# A nanobody against a putative Pseudomonadota enzyme

An arginine on one of the target's helices lay at the centre of this site, in contact with both CDR1 and CDR2 of the starting nanobody. Around it were a helical face with a second arginine, a proline-containing loop and neighbouring strands. The target was a putative enzyme from Pseudomonadota, possibly just one domain of it.

Target sequence: MSVAIFASIQALPEHRDAVLQALQEMVASSRSEPGNLRYDLFERDGAPGTFDLYERYVDHDAVQAHRQSAHYLDYRQRTAAWLANPPEVKVSLPLDLAP

Starting nanobody (VHH): QVQLQESGGGLVQAGGSLRLSCAASGGTFLLLTMAWFRQAPGKAREFAAGILDFGDYTDYEDSVKGRFTISRDNAKNTMYLQMNSLKPEDTAVYYCAAASEQSWKTLPRPDKYAYWGKGTQVTVSS

This is the structural model for those sequences.
Amino acid sequence: MSVAIFASIQALPEHRDAVLQALQEMVASSRSEPGNLRYDLFERDGAPGTFDLYERYVDHDAVQAHRQSAHYLDYRQRTAAWLANPPEVKVSLPLDLAP
Amino acid sequence: QVQLQESGGGLVQAGGSLRLSCAASGGTFLLLTMAWFRQAPGKAREFAAGILDFGDYTDYEDSVKGRFTISRDNAKNTMYLQMNSLKPEDTAVYYCAAASEQSWKTLPRPDKYAYWGKGTQVTVSS
């Protein structure tokens, strides 16, 4: 059963561009993971510096591999001081997904 | 759904040691902050020790600092509580708990722990 993740990331205003660049690198790297099915990045309308992610993985082991990856650990370390709040992460089980 | 199962409880004499384990399944372990809570007879359940998802922050209730060590093995999806220099007042049911709420340099508030084990009894005789 695939796993869906909805995440939100709030950059400090002075670090918006650096966070965006780090997230764009994460998009490219995450899409290359064998277990990643989707990794979409959005900036929330009306809230510059607030980014939303929609992610899908083949299973929970794939999510674990993502969070152990070198690109994720580098991202986490680089951005820790640039965020206003801890990221929000919601793990969801698919009920009805478009093909 | 995350499922948590404690083990390692038992009867021990004061001054002794026990190691509790909490095995997690049904979820992504690296998305979980883990904690041990305990409930002594006639008392409310209280926080004992906690550890963030990557293990880069731990915290302890004051009465167990220096005696208890929380750790996690992310390859085995297991959290541990090493309990040394045990005292009779450590007698309690110990519960493994998990939260998916993300935190930095602090643990989530107690009401954020959505997943709980059934508990394991620790009895410290004097």

Every structure and binding outcome here was predicted by computation, and none was measured. Residues are numbered sequentially along each chain, not by an antibody scheme. Each variant carried one edit to the best design so far, called the incumbent, and was compared with it.

## CDR1 and CDR2 on the helical face

The first edit was Gly27→Ser in CDR1, where the glycine only grazed target His60. The variant underperformed badly in silico, and the starting design remained the incumbent. No reliable binding pose emerged. So faint a contact explained little, but glycine can adopt backbone angles that other residues resist, and the loop may have needed that freedom.

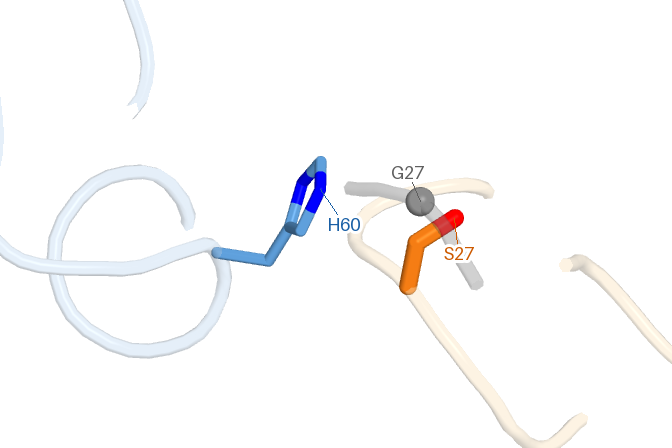
Gly27→Ser beside target His60, with the old side chain in gray, the new one in orange and target residues in blue. Here and below, any dashes link polar atoms that lie close in one sampled model; the text counts only contacts that most of the models share.

Leu31→Val shortened a CDR1 side chain that rested against target Arg67, the central arginine. The edit was predicted to be strongly deleterious and was dropped. The model could not place the nanobody with confidence. Valine is also hydrophobic, but it branches closer to the backbone and may not have reached the arginine.

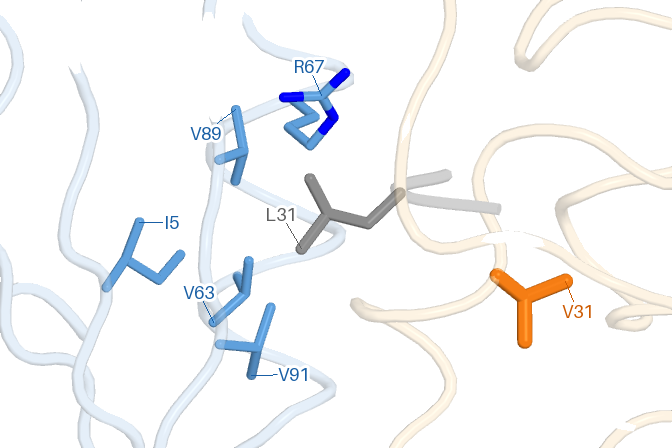
Leu31→Val overlaid on the incumbent's pose, with target Ile5, Val63, Arg67, Val89 and Val91.

In CDR2, Phe54 nestled among target Arg67, Tyr72, Leu73 and Arg76. With Phe54→Met, the nanobody was far less likely to bind, by the model, and the edit was discarded. The complex had no dependable arrangement. A flexible methionine probably could not replace the flat ring, which suits packing against arginines and a tyrosine.

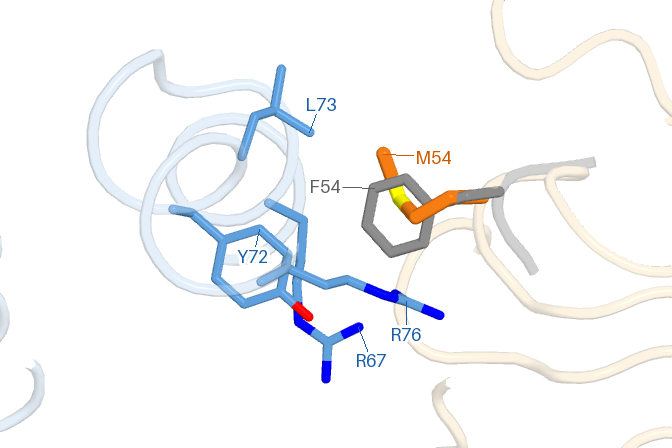
Phe54→Met among target Arg67, Tyr72, Leu73 and Arg76.

Asp56→Gln removed the charge from a CDR2 residue that formed a salt bridge with target Arg76. The predicted effect was negative, so aspartate stayed. The glutamine hardly reached Arg76, suggesting that a neutral amide was a poor substitute for the ion pair.

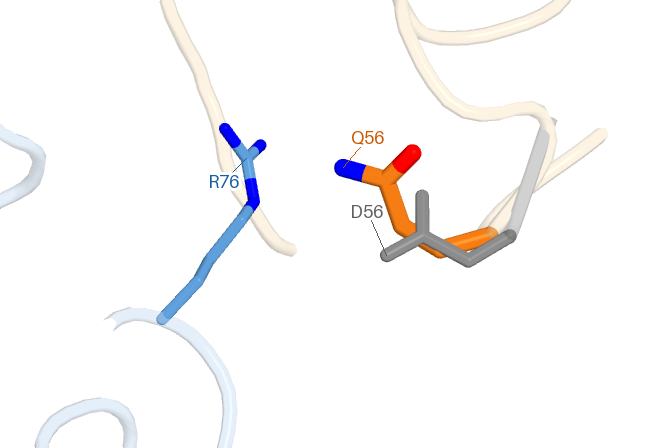
Asp56→Gln next to target Arg76.

Leu30 in CDR1 hydrogen-bonded through its backbone to target Gln64 and Arg67, and packed against both of them and Gln68. Leu30→Gly was predicted to destabilize the complex severely and was not kept. The model settled on no convincing pose. Removing the side chain presumably cost the packing and loosened the backbone that made those bonds.

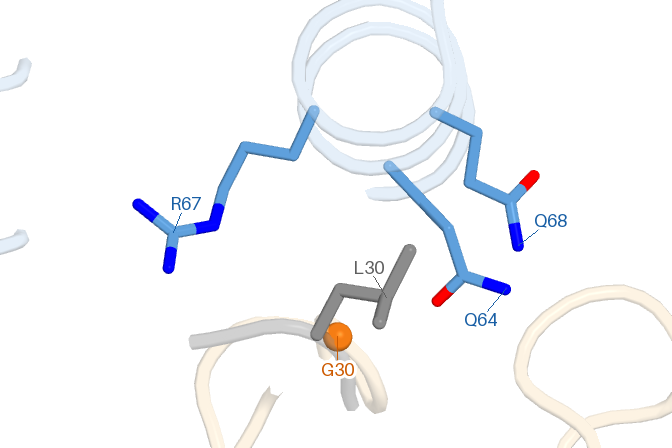
Leu30→Gly with target Gln64, Arg67 and Gln68.

Phe54→Trp put a larger aromatic group in the CDR2 position bordered by target Arg67, Tyr72, Leu73 and Arg76. This variant underperformed by a wide margin in silico and was set aside. Its placement on the target was uncertain. Aromatic character alone seemed insufficient, and the fused rings may have been too broad for the space.

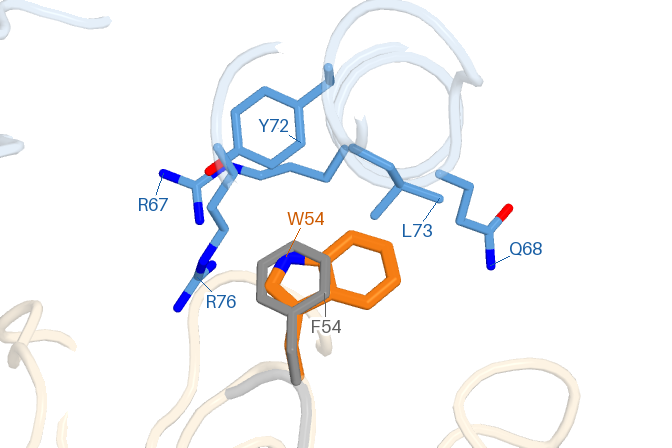
Phe54→Trp with target Arg67, Gln68, Tyr72, Leu73 and Arg76.

Leu31→Asp placed a negative charge where the binder's leucine had leaned on target Arg67. The predicted effect was strongly negative, and leucine was retained. No trustworthy complex appeared, despite the nearby positive charge. Together with the valine result, this suggested a need for leucine's nonpolar reach: an arginine offers a hydrocarbon stem to pack against as well as a charged tip.

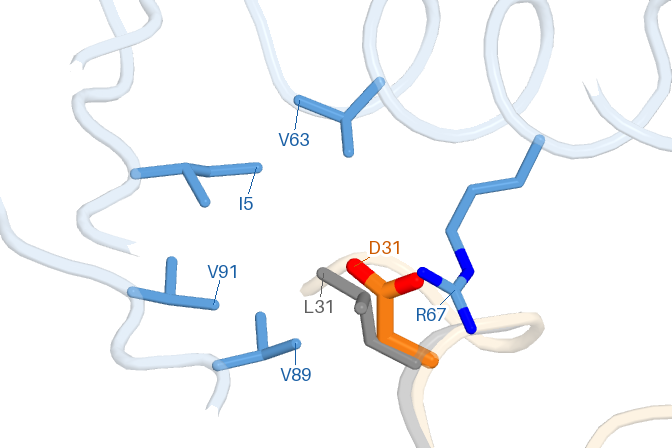
Leu31→Asp overlaid on the incumbent's pose, with target Ile5, Val63, Arg67, Val89 and Val91.

Leu30→Ser introduced a small polar residue at the CDR1 position that touched target Gln64, Arg67 and Gln68. It was predicted to be deleterious, and the incumbent stood. Serine kept the backbone bonds, still packed against Arg67 and added a hydrogen bond to it, while framework Asn74 of the binder gained a backbone hydrogen bond to target Gln68. The packing against both glutamines was lost, however, and the new bonds apparently did not make up for it.

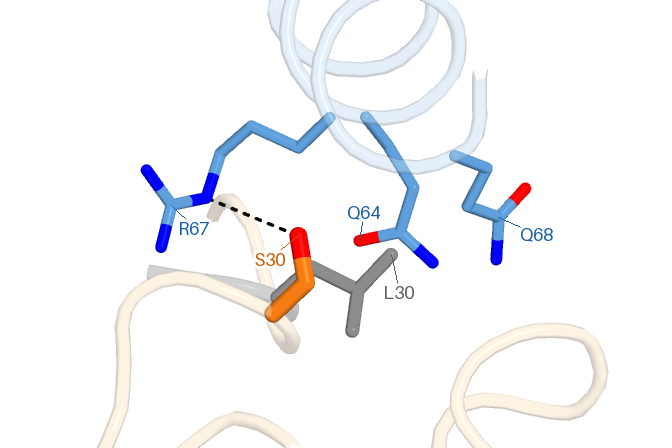
Leu30→Ser with target Gln64, Arg67 and Gln68.

## The proline loop and the helical face

Trp104 in CDR3 lay across the target loop, covering Leu83, Asn85, Pro86 and Pro87. Trp104→Arg made binding much less likely, by the model, and was rejected. Of those partners the arginine kept only Pro87, and it now pressed against target Arg76, bringing like charges together. Repulsion and lost loop packing probably outweighed two gains elsewhere: a hydrogen bond from binder Thr28 to the backbone of target His60, and packing of binder Leu31 against target Val63.

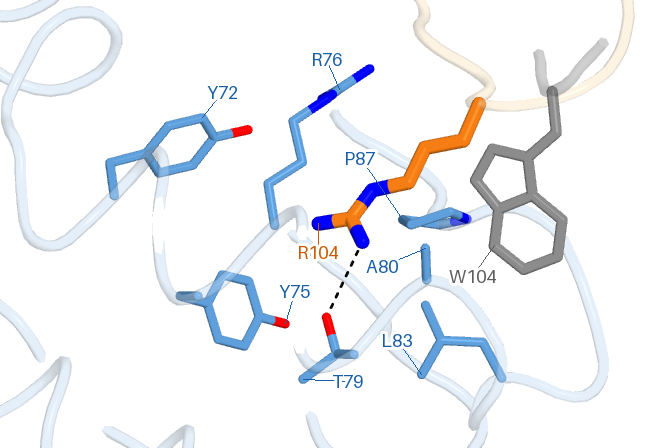
Trp104→Arg with target Tyr72, Tyr75, Arg76, Thr79, Ala80, Leu83 and Pro87.

Phe54→Ile exchanged the CDR2 ring between target Arg67, Tyr72, Leu73 and Arg76 for a branched aliphatic group. The variant underperformed in silico and was not carried forward. Isoleucine held on to Leu73 and Arg76 but lost Arg67 and Tyr72, so it seemed to fill only one side of the space. Elsewhere, binder Thr28 bonded to the backbone of target His60, and binder Leu31 and Trp104 gained packing against target Val63 and Ala80 respectively, evidently without compensating.

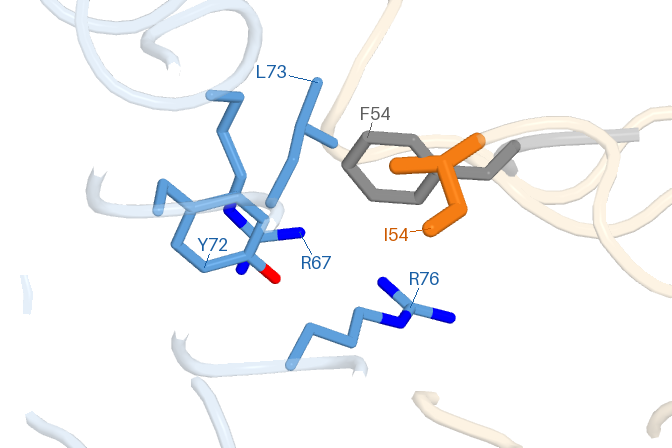
Phe54→Ile among target Arg67, Tyr72, Leu73 and Arg76.

Asp56→Arg reversed the charge of the CDR2 residue paired with target Arg76. A large destabilization of the complex was predicted, and the edit was dropped. The model found no firm pose. Replacing attraction with repulsion would explain why this variant fared worse than the neutral glutamine had.

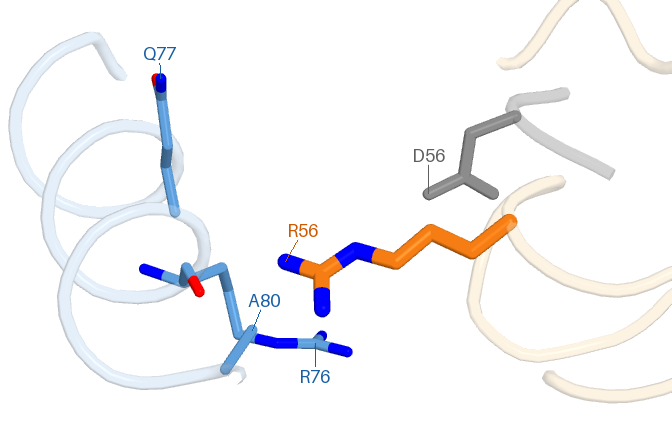
Asp56→Arg near target Arg76, Gln77 and Ala80.

Gln102 in CDR3 sat against target Pro87 and Val89, where the loop gave way to a strand. For Gln102→Phe, the predicted effect was sharply negative, leaving the incumbent in place. The docking was unresolved. Both target residues were nonpolar, so the contacts offered no clear explanation, although a rigid ring may not have fitted where a flexible glutamine did.

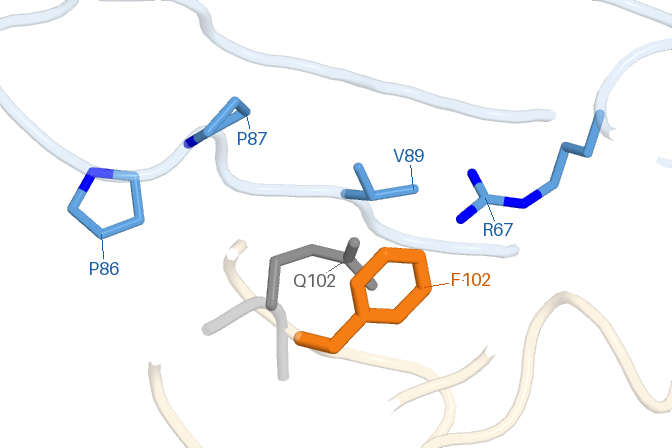
Gln102→Phe with target Arg67, Pro86, Pro87 and Val89.

Phe54→Val put a short branched side chain in place of the CDR2 ring that touched target Arg67, Tyr72, Leu73 and Arg76. The edit was predicted to be highly deleterious and was discarded. No credible pose was obtained. Being smaller than isoleucine, valine probably left still more of the space empty.

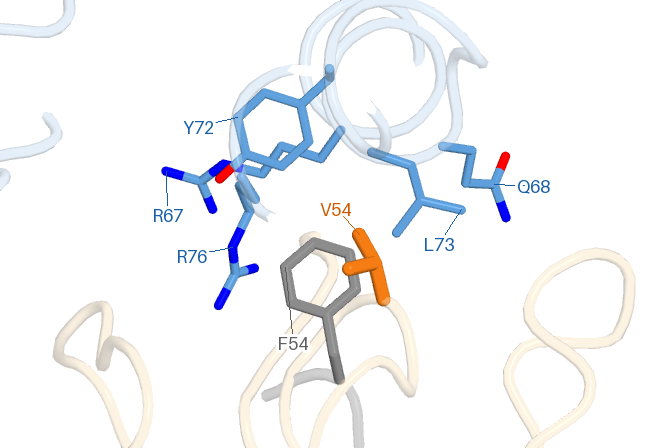
Phe54→Val with target Arg67, Gln68, Tyr72, Leu73 and Arg76.

Phe54→Tyr added a hydroxyl to the same ring amid target Arg67, Tyr72, Leu73 and Arg76. This variant outperformed the starting design in silico and became the incumbent. Tyrosine preserved all of the packing and added hydrogen bonds to both the backbone and the side chain of Arg67. The position appeared to favor a single six-membered ring, a shape that methionine, tryptophan, isoleucine and valine all lacked, and the hydroxyl likely anchored that ring further.

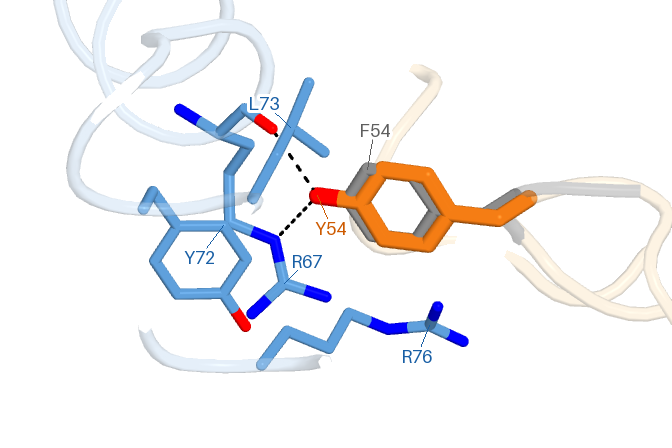
Phe54→Tyr among target Arg67, Tyr72, Leu73 and Arg76.

On the Tyr54 background, Leu30→Phe enlarged the CDR1 residue that contacted target Gln64, Arg67 and Gln68. By the model, this variant was far less likely to bind, so leucine remained. The nanobody took a different pose, with Phe30 making a backbone hydrogen bond to target Arg76 and packing against Ala80, Pro86 and Pro87. The ring may have been too bulky for the original spot. With glycine and serine also falling short, a medium-sized hydrophobic side chain looked the best fit.

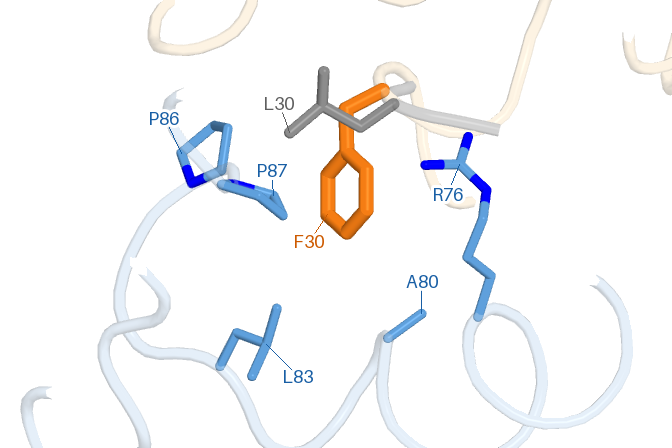
Leu30→Phe with the earlier binder overlaid on the variant's pose, showing target Arg76, Ala80, Leu83, Pro86 and Pro87.

Trp104→Ala cut back the CDR3 side chain that spanned target Leu83, Asn85, Pro86 and Pro87. The edit was predicted to destabilize the complex and was not adopted. Alanine merely brushed Pro86. Prolines pack well against aromatic faces, so the loop probably favored the broad indole. Alanine may have cost less than arginine had because it brought no positive charge near target Arg76.

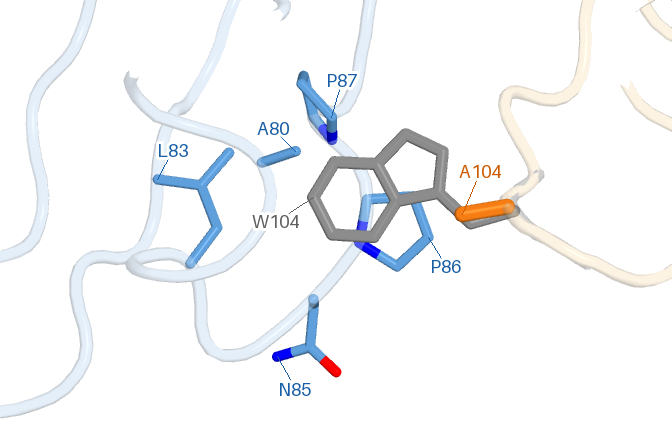
Trp104→Ala with target Ala80, Leu83, Asn85, Pro86 and Pro87.

## The strands and the His60 edge

Ser100→Tyr enlarged a CDR3 residue that had only glancing contact with target Val89. It was predicted to be beneficial, and the variant carrying both Tyr54 and Tyr100 became the incumbent. The new ring packed against Val91 on the target strand, probably covering nonpolar surface that serine could not reach. Other contacts shifted too. Binder Thr28 gained a backbone hydrogen bond to target His60 and binder Trp104 picked up target Ala84, while binder Gln102 and Trp104 both lost target Pro87.

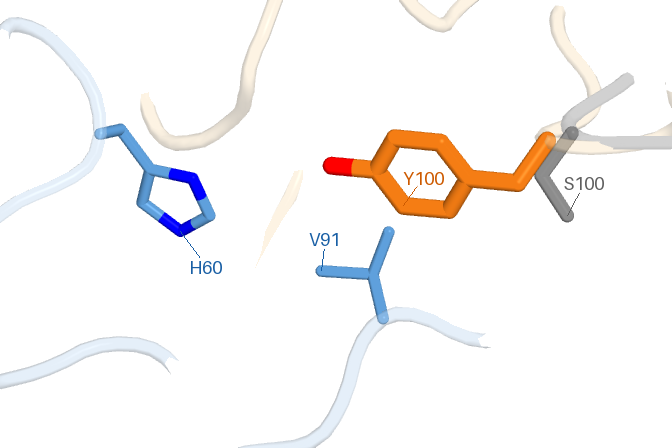
Ser100→Tyr with target His60 and Val91.

Gly27→Gln gave a long polar side chain to the CDR1 position that skimmed target His60. The variant underperformed the incumbent heavily in silico and was dropped. As with serine, the model could not position the nanobody reliably. That both a small and a long side chain fared so poorly pointed to a need for glycine's backbone freedom or lack of bulk, although the contacts could not confirm either.

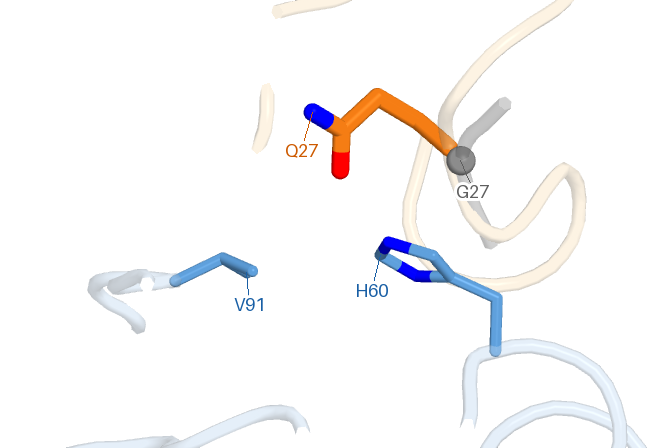
Gly27→Gln with target His60 and Val91.

Thr28 in CDR1 hydrogen-bonded to target His60 through both backbone and side chain, and packed against Val63 and Gln64. Thr28→Gln had a large negative predicted effect, and threonine was kept. No well-defined complex resulted. Glutamine can also form hydrogen bonds, but its polar group lies farther out and probably could not reproduce threonine's close fit.

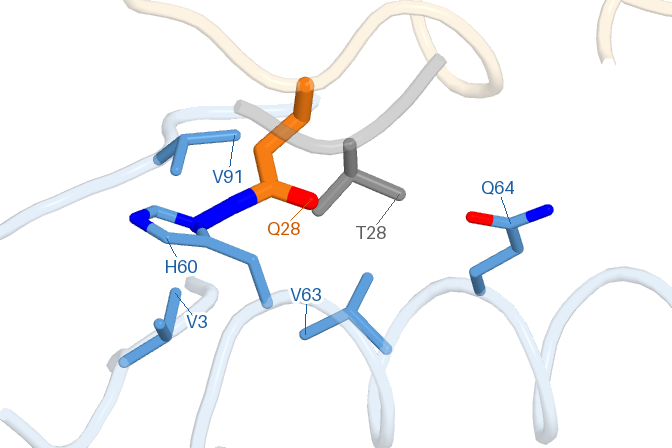
Thr28→Gln with target Val3, His60, Val63, Gln64 and Val91.

## The whole interface

The best design overall carried Phe54→Tyr and Ser100→Tyr. It far outperformed the starting nanobody in silico, and its interface was predicted with confidence.

Final nanobody: QVQLQESGGGLVQAGGSLRLSCAASGGTFLLLTMAWFRQAPGKAREFAAGILDYGDYTDYEDSVKGRFTISRDNAKNTMYLQMNSLKPEDTAVYYCAAAYEQSWKTLPRPDKYAYWGKGTQVTVSS

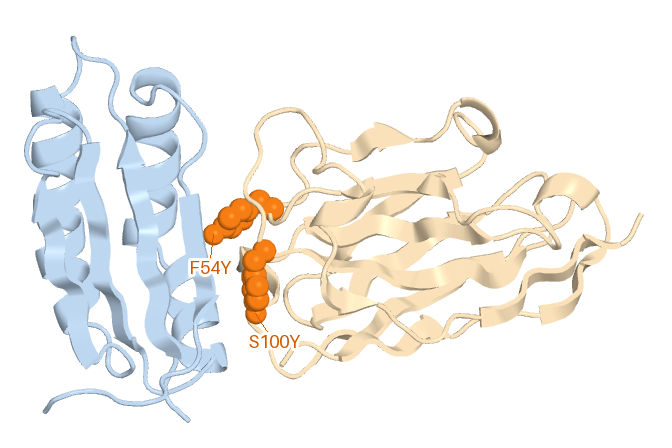
The final complex, with the target in pale blue, the binder in pale orange and the side chains that differ from the start as orange spheres.

On the helical face, the predictions favored a tyrosine at binder position 54, packed among target Arg67, Tyr72, Leu73 and Arg76 and hydrogen-bonded to Arg67. They also favored negative charge opposite the arginines. In the final model, binder Asp56 paired with Arg76 and binder Asp53 with Arg67, although Asp53 was never edited.

In CDR1, the preferred residues were glycine at 27, a compact threonine at 28 against target His60, and leucines at 30 and 31 against Arg67. Target Gln64 was held by backbone hydrogen bonds involving binder Phe29, Leu30 and Asn74, and by a further hydrogen bond from binder Asn77. In CDR3, the predictions favored aromatic side chains in two places, Trp104 over the target's proline loop and Tyr100 against target Val91. Between them, glutamine was preferred to phenylalanine at 102, beside target Val89.

The predictions argued against positive charge near target Arg76, a side chain at binder position 27, a longer polar residue at 28, and a small residue at 104. They also disfavored replacing the single ring at 54 with an aliphatic group or a tryptophan, and trading either CDR1 leucine for a smaller or polar residue or, at position 30, a bulkier one.